# Side-chain requirements of a minibinder against a Cyclobacterium plasmid stabilization protein

The target was a plasmid stabilization protein from Cyclobacterium, or possibly one domain of it, with the sequence: MKKLQVVWTDESLNDLEIIYDFLAEISRKSAKNVVQSILAKTRQLETFPESGSPHEANISIVGSYRFLVQGNYKIIYSIEGDALYVEAVVDTRQDPASLRF

The starting design was a minibinder of 94 residues: SGLVSVLYIIETAVRFIIDEGLGEEEVKKRTEKSQKAVEKLIEGDPELKEEVLEFLDEMQEIFTKEAEEKKASEESKEHVKYYFDKMREHVQRQ

Predicted complex (target, then binder):
Amino acid sequence: MKKLQVVWTDESLNDLEIIYDFLAEISRKSAKNVVQSILAKTRQLETFPESGSPHEANISIVGSYRFLVQGNYKIIYSIEGDALYVEAVVDTRQDPASLRF
Amino acid sequence: SGLVSVLYIIETAVRFIIDEGLGEEEVKKRTEKSQKAVEKLIEGDPELKEEVLEFLDEMQEIFTKEAEEKKASEESKEHVKYYFDKMREHVQRQ
């Protein structure tokens, strides 16, 4: 199978940083495990880029997006040519209207 | 904290070592770049030192296994070990 390069945008890395910092206030070990699990989950996209589900983007966002779920988090991504971009990581319990995707 | 960005830099460098079979000089350059990133992180937040060391140990276990599963060359496996040894040495000095 042809592998795609998985690339995290600055915005998605910042999302993950915020998640880490929030969880680390309670347990650094838990925060570490969550971040590593999210990173590992996106690795499967190198081989199976369409394994995620279609994402209904916010009306103000143009494009075709997909998502994976890991724990309480939705990982939103897009595919452009031979690269896959992780665009956002969002808490599945947040109000969809407050999300940039 | 910038910790996630540094972990991403480390993961990216190690994946190139495993997948591309980098030469000794390219491995050294990527190691030094990663060392500078982690040094800057710890300088800004010294409490992260132990956490970075824990991440390095866990990442080394993961990527050593991945290199074996992917049947990486013995040279690439030696470069993975070199990368983590040098990262750990550098962090411990911080």

The site was largely helical. The target's Leu13, Leu16, Tyr20, Val35 and Leu39 formed a hydrophobic surface together with Trp8, which lay in a strand. Around it were the acidic Asp10, Glu17 and Asp21, the basic Arg28 and Lys32, and the oppositely charged neighbours Arg43 and Glu46. The binder faced this site with helices 1 and 3.

Each design carried one or two swaps made on the best design so far and was ranked against it. All structures and effects on binding described here were computed, and none was measured.

## Helix 1 along the hydrophobic surface and beside Arg43

The first design carried Glu11Trp in binder helix 1 and was predicted to be tolerated, ranking about level with the start. Glu11 had formed a salt bridge with the target's Arg43, whereas the tryptophan lay against both Arg43 and Leu39. Binder Leu7 also gained contact with Leu39, but the first three binder residues lost their backbone hydrogen bonds to the target's Glu17. Added nonpolar contact may have roughly offset the lost polar interactions. The swap was not kept.

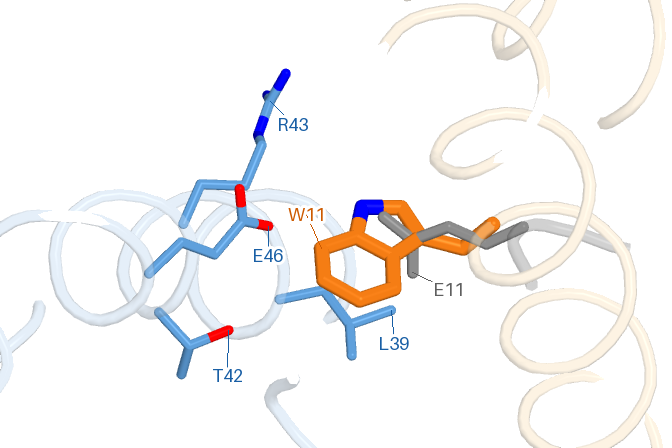
Glu11Trp is shown with the old side chain in gray, the new one in orange, and the target's Leu39, Thr42, Arg43 and Glu46 in blue. In every panel, a dashed line is a polar contact in that particular model; the text follows the consensus of the predictions, so the two can differ.

Combining Val4Glu with Tyr8Phe, both in helix 1, was predicted to be severely damaging. Val4 had nestled among the target's Leu16, Glu17, Tyr20 and Val35, while Tyr8 had rested on the target's Trp8 and Leu13 and hydrogen-bonded to the Trp8 backbone. The variant could not be placed reliably on the target, so its contacts were unknown. A carboxylate would plausibly be unwelcome in a mostly nonpolar pocket beside Glu17, and phenylalanine lacks the hydroxyl of tyrosine, but the two effects could not be separated.

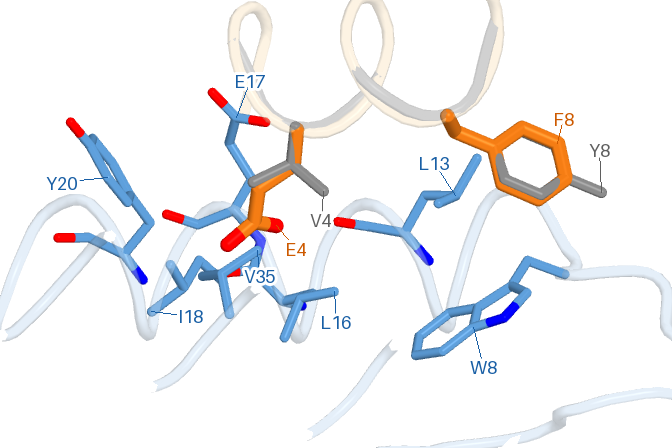
Val4Glu and Tyr8Phe are laid onto the earlier design's pose, near the target's Trp8, Leu13, Leu16, Glu17, Tyr20 and Val35.

Further along helix 1, Arg15Tyr was predicted to be tolerated, and the starting design stayed in place. Arg15 had formed a salt bridge with the target's Glu46 while lying against the similarly charged Arg43. Tyrosine kept the contact with Arg43 and added a hydrogen bond to it, although binder Ser1 lost its backbone hydrogen bond to the target's Glu17. Removing the charge ended both a repulsion and an attraction, which may have cancelled out.

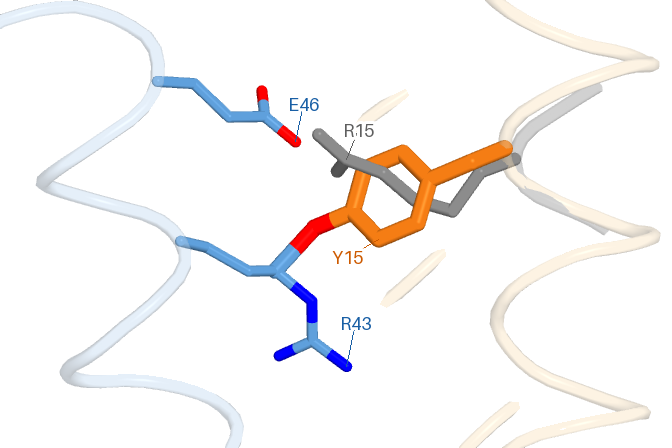
Arg15Tyr is shown beside the target's Arg43 and Glu46.

For Tyr8Arg alone, the prediction was strongly damaging. No dependable bound arrangement emerged, and the swap was dropped. Tyr8 had offered an aromatic ring to the target's Trp8 and Leu13, and a flexible, charged side chain was probably a poor substitute on that nonpolar patch.

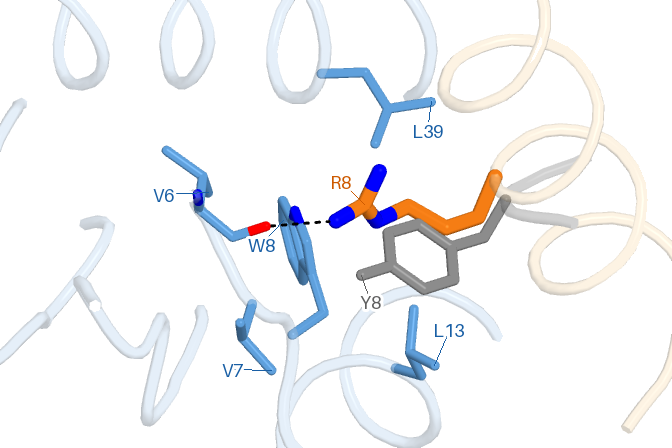
Tyr8Arg is shown with the target's Val6, Val7, Trp8, Leu13 and Leu39.

## The binder's amino terminus and the acidic edge

The helix 1 pair Ser5Arg and Arg15Gly was predicted to be highly advantageous, and this became the best design so far. Ser5 had only grazed the target's Leu13 and Glu17. Arg5 formed salt bridges with Asp10 and Glu17, lay along Leu13 and hydrogen-bonded to Asn14, a good chemical match for this acidic edge. Gly15 made little contact with the target's Arg43, ending both the like-charge pairing and the bridge to Glu46.

Elsewhere, binder Asp19 gained a salt bridge with Arg43 and binder Glu11 reached the target's Gln36 and Leu39, while the first three binder residues lost hydrogen bonds to Glu17. Either swap could have contributed to the gain, and both were carried forward.

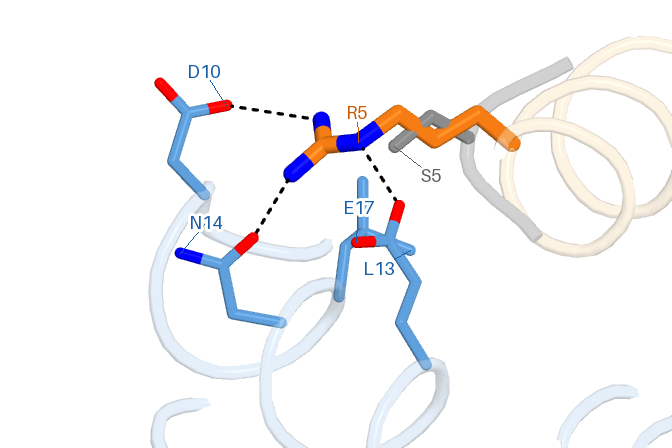
Ser5Arg is shown among the target's Asp10, Leu13, Asn14 and Glu17.

On this background, Ser1Thr with Arg5Ala was predicted to be damaging. In the terminal loop, Ser1 had been at the fringe of the site, and Thr1 made a backbone hydrogen bond to the target's Glu17. Ala5, however, scarcely reached Glu17 and kept none of the arginine's other contacts. Binder Tyr8 also lost its hydrogen bond to the target's Trp8. The lost salt bridges were a likely cause, though this pair alone could not establish it.

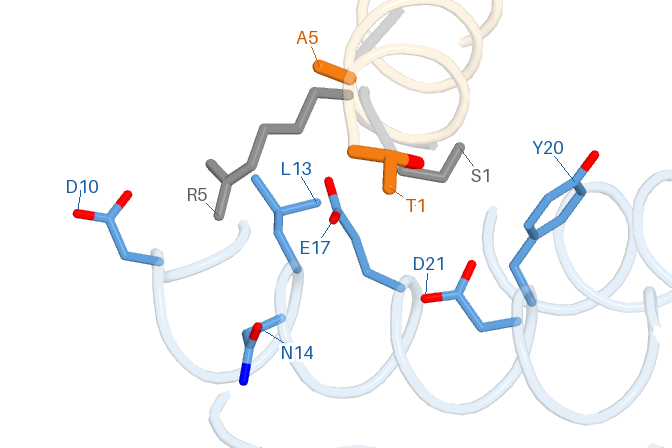
Arg5Ala and Ser1Thr are shown with the target's Asp10, Leu13, Asn14, Glu17, Tyr20 and Asp21.

A design bearing Val4Tyr and Tyr8Phe was predicted to be severely damaging. Tyr4 hydrogen-bonded to the backbone of the target's Leu13 and still touched Leu16, Glu17 and Tyr20, but lacked the valine's contact with Val35. Phe8 lay against Leu13 and Leu39, having lost both packing and hydrogen bonding to the target's Trp8. Binder Arg5 also came away from Asp10, Leu13 and Asn14. The large ring at position 4 may have disturbed the seating of the helix, but Tyr8Phe was never tested alone and could have shared the responsibility.

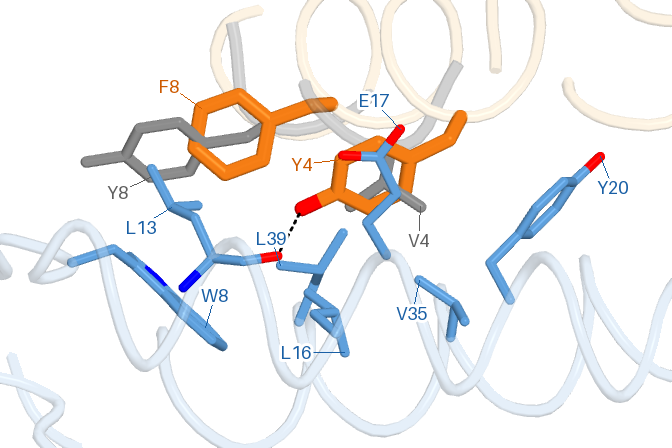
Val4Tyr and Tyr8Phe are shown against the target's Trp8, Leu13, Leu16, Glu17, Tyr20, Val35 and Leu39.

Made by itself, Arg5Gly was predicted to be damaging. Glycine retained only a marginal contact with the target's Glu17, giving up both salt bridges and the contacts with Leu13 and Asn14. The hydrogen bond from binder Tyr8 to the target's Trp8 disappeared again. Glycine can also loosen a helix, but the similar result in the design with helix-friendly alanine suggested that the arginine side chain itself mattered. Arg5 was retained.

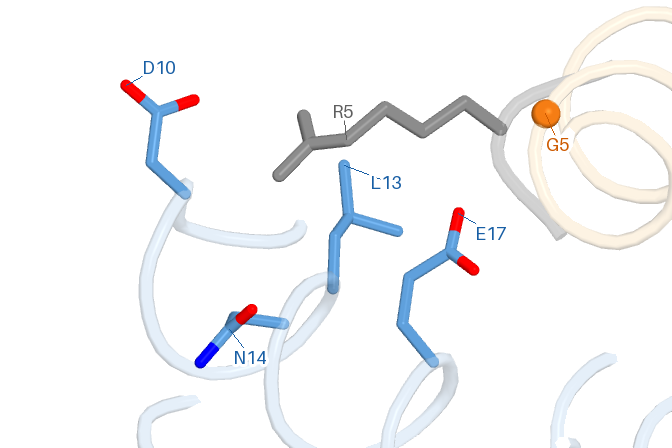
Arg5Gly is shown facing the target's Asp10, Leu13, Asn14 and Glu17.

## Helices 1 and 3 against the target's Lys32 to Arg43

Leu7Arg in helix 1, together with Glu66Asp in helix 3, was predicted to be strongly damaging. Leu7 had packed against the target's Val35, Gln36 and Leu39, and arginine kept only the last two. The shorter Asp66 lost the salt bridge that Glu66 had made with the target's Arg43. Binder Arg5, Glu11 and Phe55 each lost an interaction too, although Ser1 gained one. A charge on the nonpolar surface and a shortened acid were both plausible liabilities.

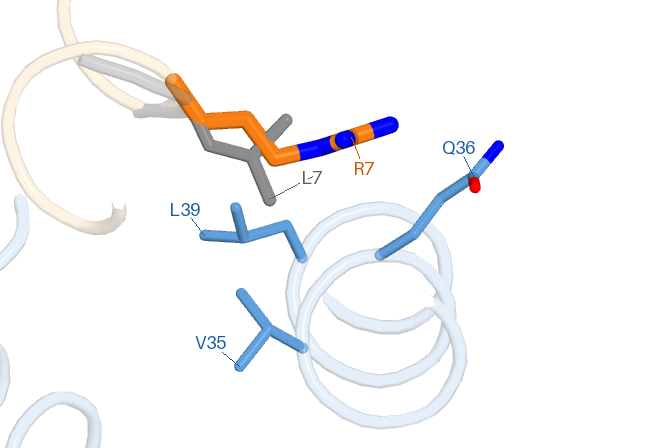
Leu7Arg is shown with the target's Val35, Gln36 and Leu39.

Leu7Ile and Phe16Lys, both in helix 1, were predicted to be advantageous and were carried forward together. Ile7 touched the target's Gln36 and Leu39 but not Val35, and binder Tyr8 gained contact with Leu39. Phe16 had had no consistent partner, whereas Lys16 came just within reach of the target's Glu46. These small changes did not clearly explain the gain, which could have reflected adjusted packing, a positive charge near Glu46, or both.

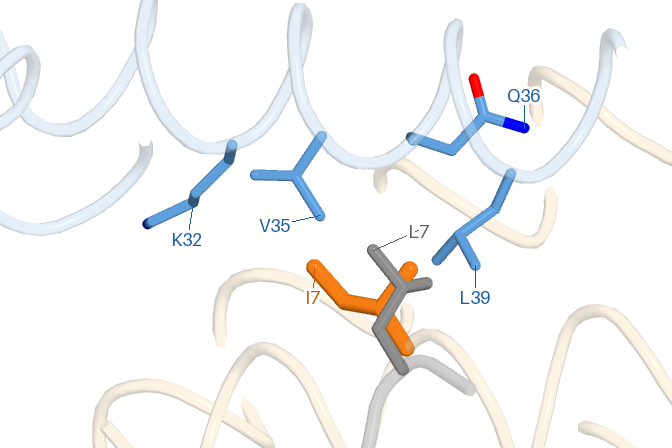
Leu7Ile is shown beside the target's Lys32, Val35, Gln36 and Leu39.

In helix 3, the single swap Phe55Leu was predicted to be advantageous, giving a new best design so far. Both side chains rested on the target's Lys32, so the differences lay nearby. Binder Ile7 gained contacts with Lys32 and Val35, and binder Glu58 formed a salt bridge with Lys32. Binder Ser1 left the target's Tyr20, and binder Asp19 no longer sat close to the target's acidic Glu46. The smaller leucine may have let both helices settle more snugly.

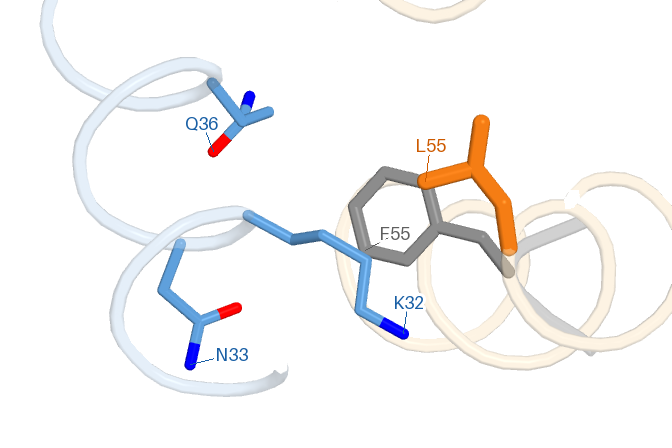
Phe55Leu is shown near the target's Lys32, Asn33 and Gln36.

## The charged rim and the adjoining packing

Asp19Tyr, in helix 1, was predicted to be damaging. The aspartate had formed a salt bridge with the target's Arg43, whereas the tyrosine merely leaned on it. Binder Glu11 also lost its packing against Arg43, and an unfavorable approach of binder Lys70 to that arginine disappeared. Charge pairing appeared to be worth more than aromatic contact at position 19, and Asp19 stayed.

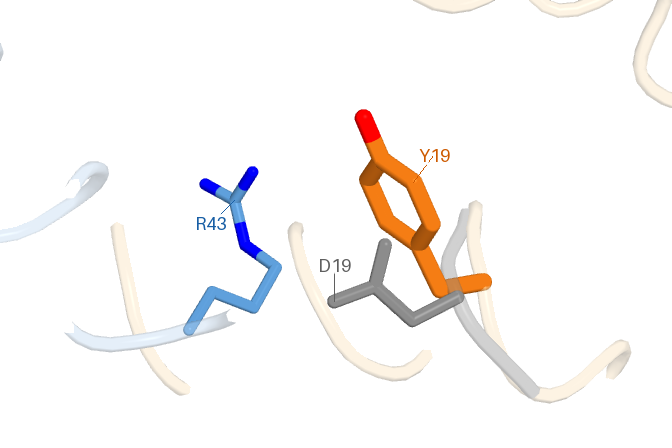
Asp19Tyr is shown next to the target's Arg43.

The prediction for Glu51His in helix 3 was that it would be tolerated. In the best design so far, Glu51 only brushed the target's Arg28, while histidine packed against it and formed a hydrogen bond. The extra contact brought no clear benefit, perhaps because it was peripheral and competed with water. The swap was not adopted.

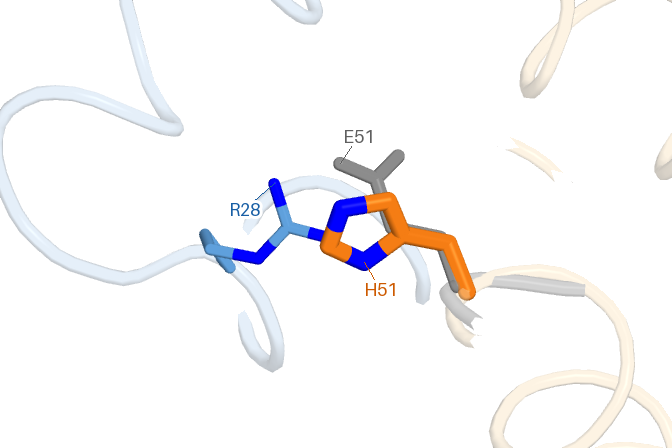
Glu51His is shown with the target's Arg28.

Pairing Glu11His in helix 1 with Glu58Asp in helix 3 was predicted to be damaging. His11 preserved the hydrogen bond to the target's Gln36 and the packing against Leu39, Ala40 and Arg43, but not the salt bridge with Arg43. Asp58 still paired with the target's Lys32. Binder Ile7, meanwhile, lost contact with Lys32, Gln36 and Leu39. Because Glu11Trp had removed the same bridge without penalty in an earlier background, the loosened packing may have mattered as much as the charge, and neither swap could be singled out.

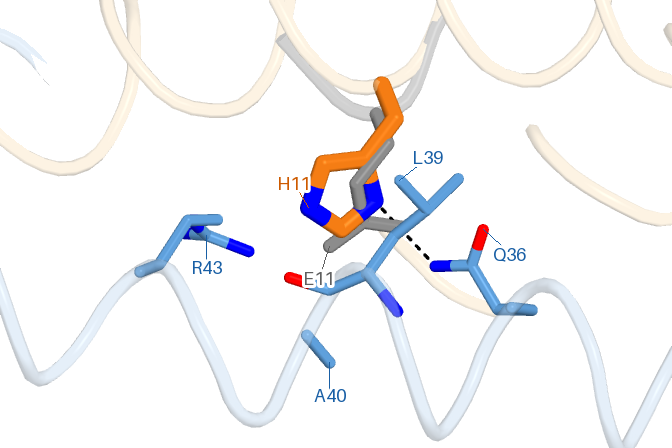
Glu11His is shown among the target's Gln36, Leu39, Ala40 and Arg43.

The design with Lys16Leu and Glu66Ile was predicted to be severely damaging. In the best design so far, Lys16 on helix 1 formed a salt bridge with the target's Glu46, and Glu66 on helix 3 formed one with Arg43. Leu16 only skimmed Arg43, and Ile66 found no lasting partner. Binder Glu11 lost its bridge to Arg43 as well. New links from the binder's Gly15 backbone to Arg43 and from its Glu20 to the target's Lys3 evidently did not compensate, suggesting that the charged network was important as a whole.

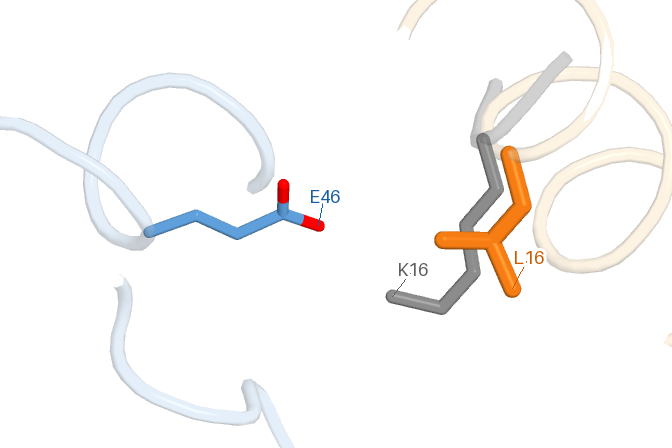
Lys16Leu is shown near the target's Glu46.

Gly15Glu in helix 1 and Ile62Trp in helix 3 were together predicted to be damaging. Glu15 made fuller contact with the target's Arg43 than glycine had, but formed no salt bridge, and Trp62 lay against the target's Gln36 as isoleucine had. Binder Tyr8 regained its hydrogen bond to the target's Trp8, while binder Ile7 lost Lys32, Gln36 and Leu39. Added bulk at either position may have propped helix 1 away from that surface.

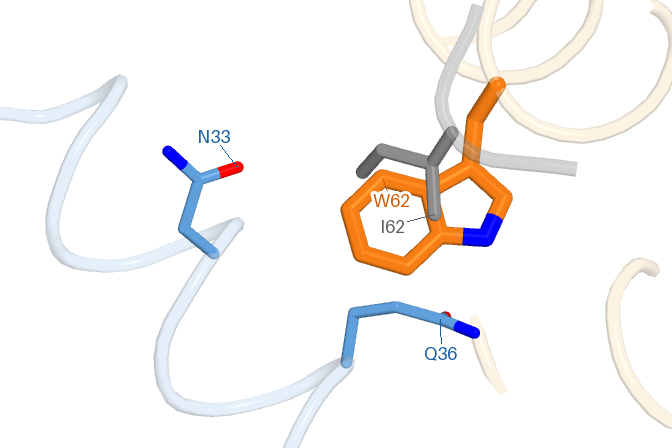
Ile62Trp is shown beside the target's Asn33 and Gln36.

For Ile7Gly with Ile18Ser, both in helix 1, the predicted effect was strongly damaging. Ile7 had spanned the target's Lys32, Val35, Gln36 and Leu39, whereas glycine hardly reached Leu39. Ser18 lost the faint contact that Ile18 had made with the target's Arg43. The bridge from binder Lys16 to Glu46 also broke, although Tyr8 recovered its hydrogen bond to the target's Trp8. Lost packing at position 7 was the most visible explanation, but either swap might also have destabilized the helix.

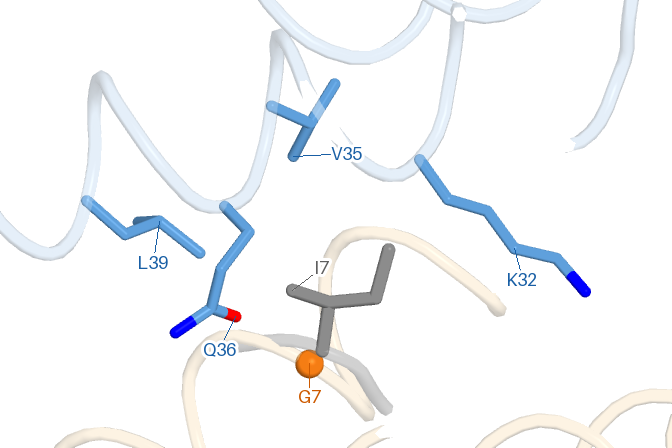
Ile7Gly is shown with the target's Lys32, Val35, Gln36 and Leu39.

## The interface as a whole

The best design overall carried Ser5Arg, Leu7Ile, Arg15Gly, Phe16Lys and Phe55Leu. It ranked far above the start, and its interface was predicted with confidence.

Its sequence was: SGLVRVIYIIETAVGKIIDEGLGEEEVKKRTEKSQKAVEKLIEGDPELKEEVLELLDEMQEIFTKEAEEKKASEESKEHVKYYFDKMREHVQRQ

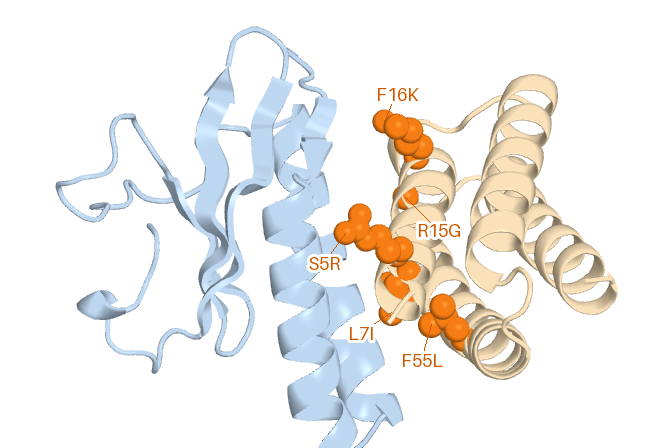
The whole final complex is shown with the target in pale blue, the binder in pale orange, and the side chains that differ from the start as orange spheres.

The predictions favored a binder whose helix 1 covered the target's hydrophobic surface with a compact nonpolar residue at position 4, a branched aliphatic residue at position 7 and tyrosine at position 8. The tyrosine's packing seemed more telling than its hydrogen bond, which the best design lacked and some poorer designs had. On helix 3, leucine was preferred to phenylalanine at position 55, and Ile62 covered the target's Gln36.

Around this core, the predictions favored complementary charges. Binder Arg5 faced the target's Asp10 and Glu17, and binder Lys16 faced Glu46. Binder Glu11, Asp19 and Glu66 surrounded the target's Arg43, while binder Glu54 and Glu58 served the basic patch of Arg28 and Lys32. Single swaps supported Arg5 and Asp19 most directly, whereas positions 11, 15 and 51 each accepted a quite different side chain in at least one background.

The changes to avoid, inferred in several cases from paired swaps, were charges at binder positions 4, 7 or 8, large rings at positions 4 or 62, truncation at positions 5 or 7, and removal of the charges at positions 16, 19 and 66 that paired with the target's Arg43 and Glu46.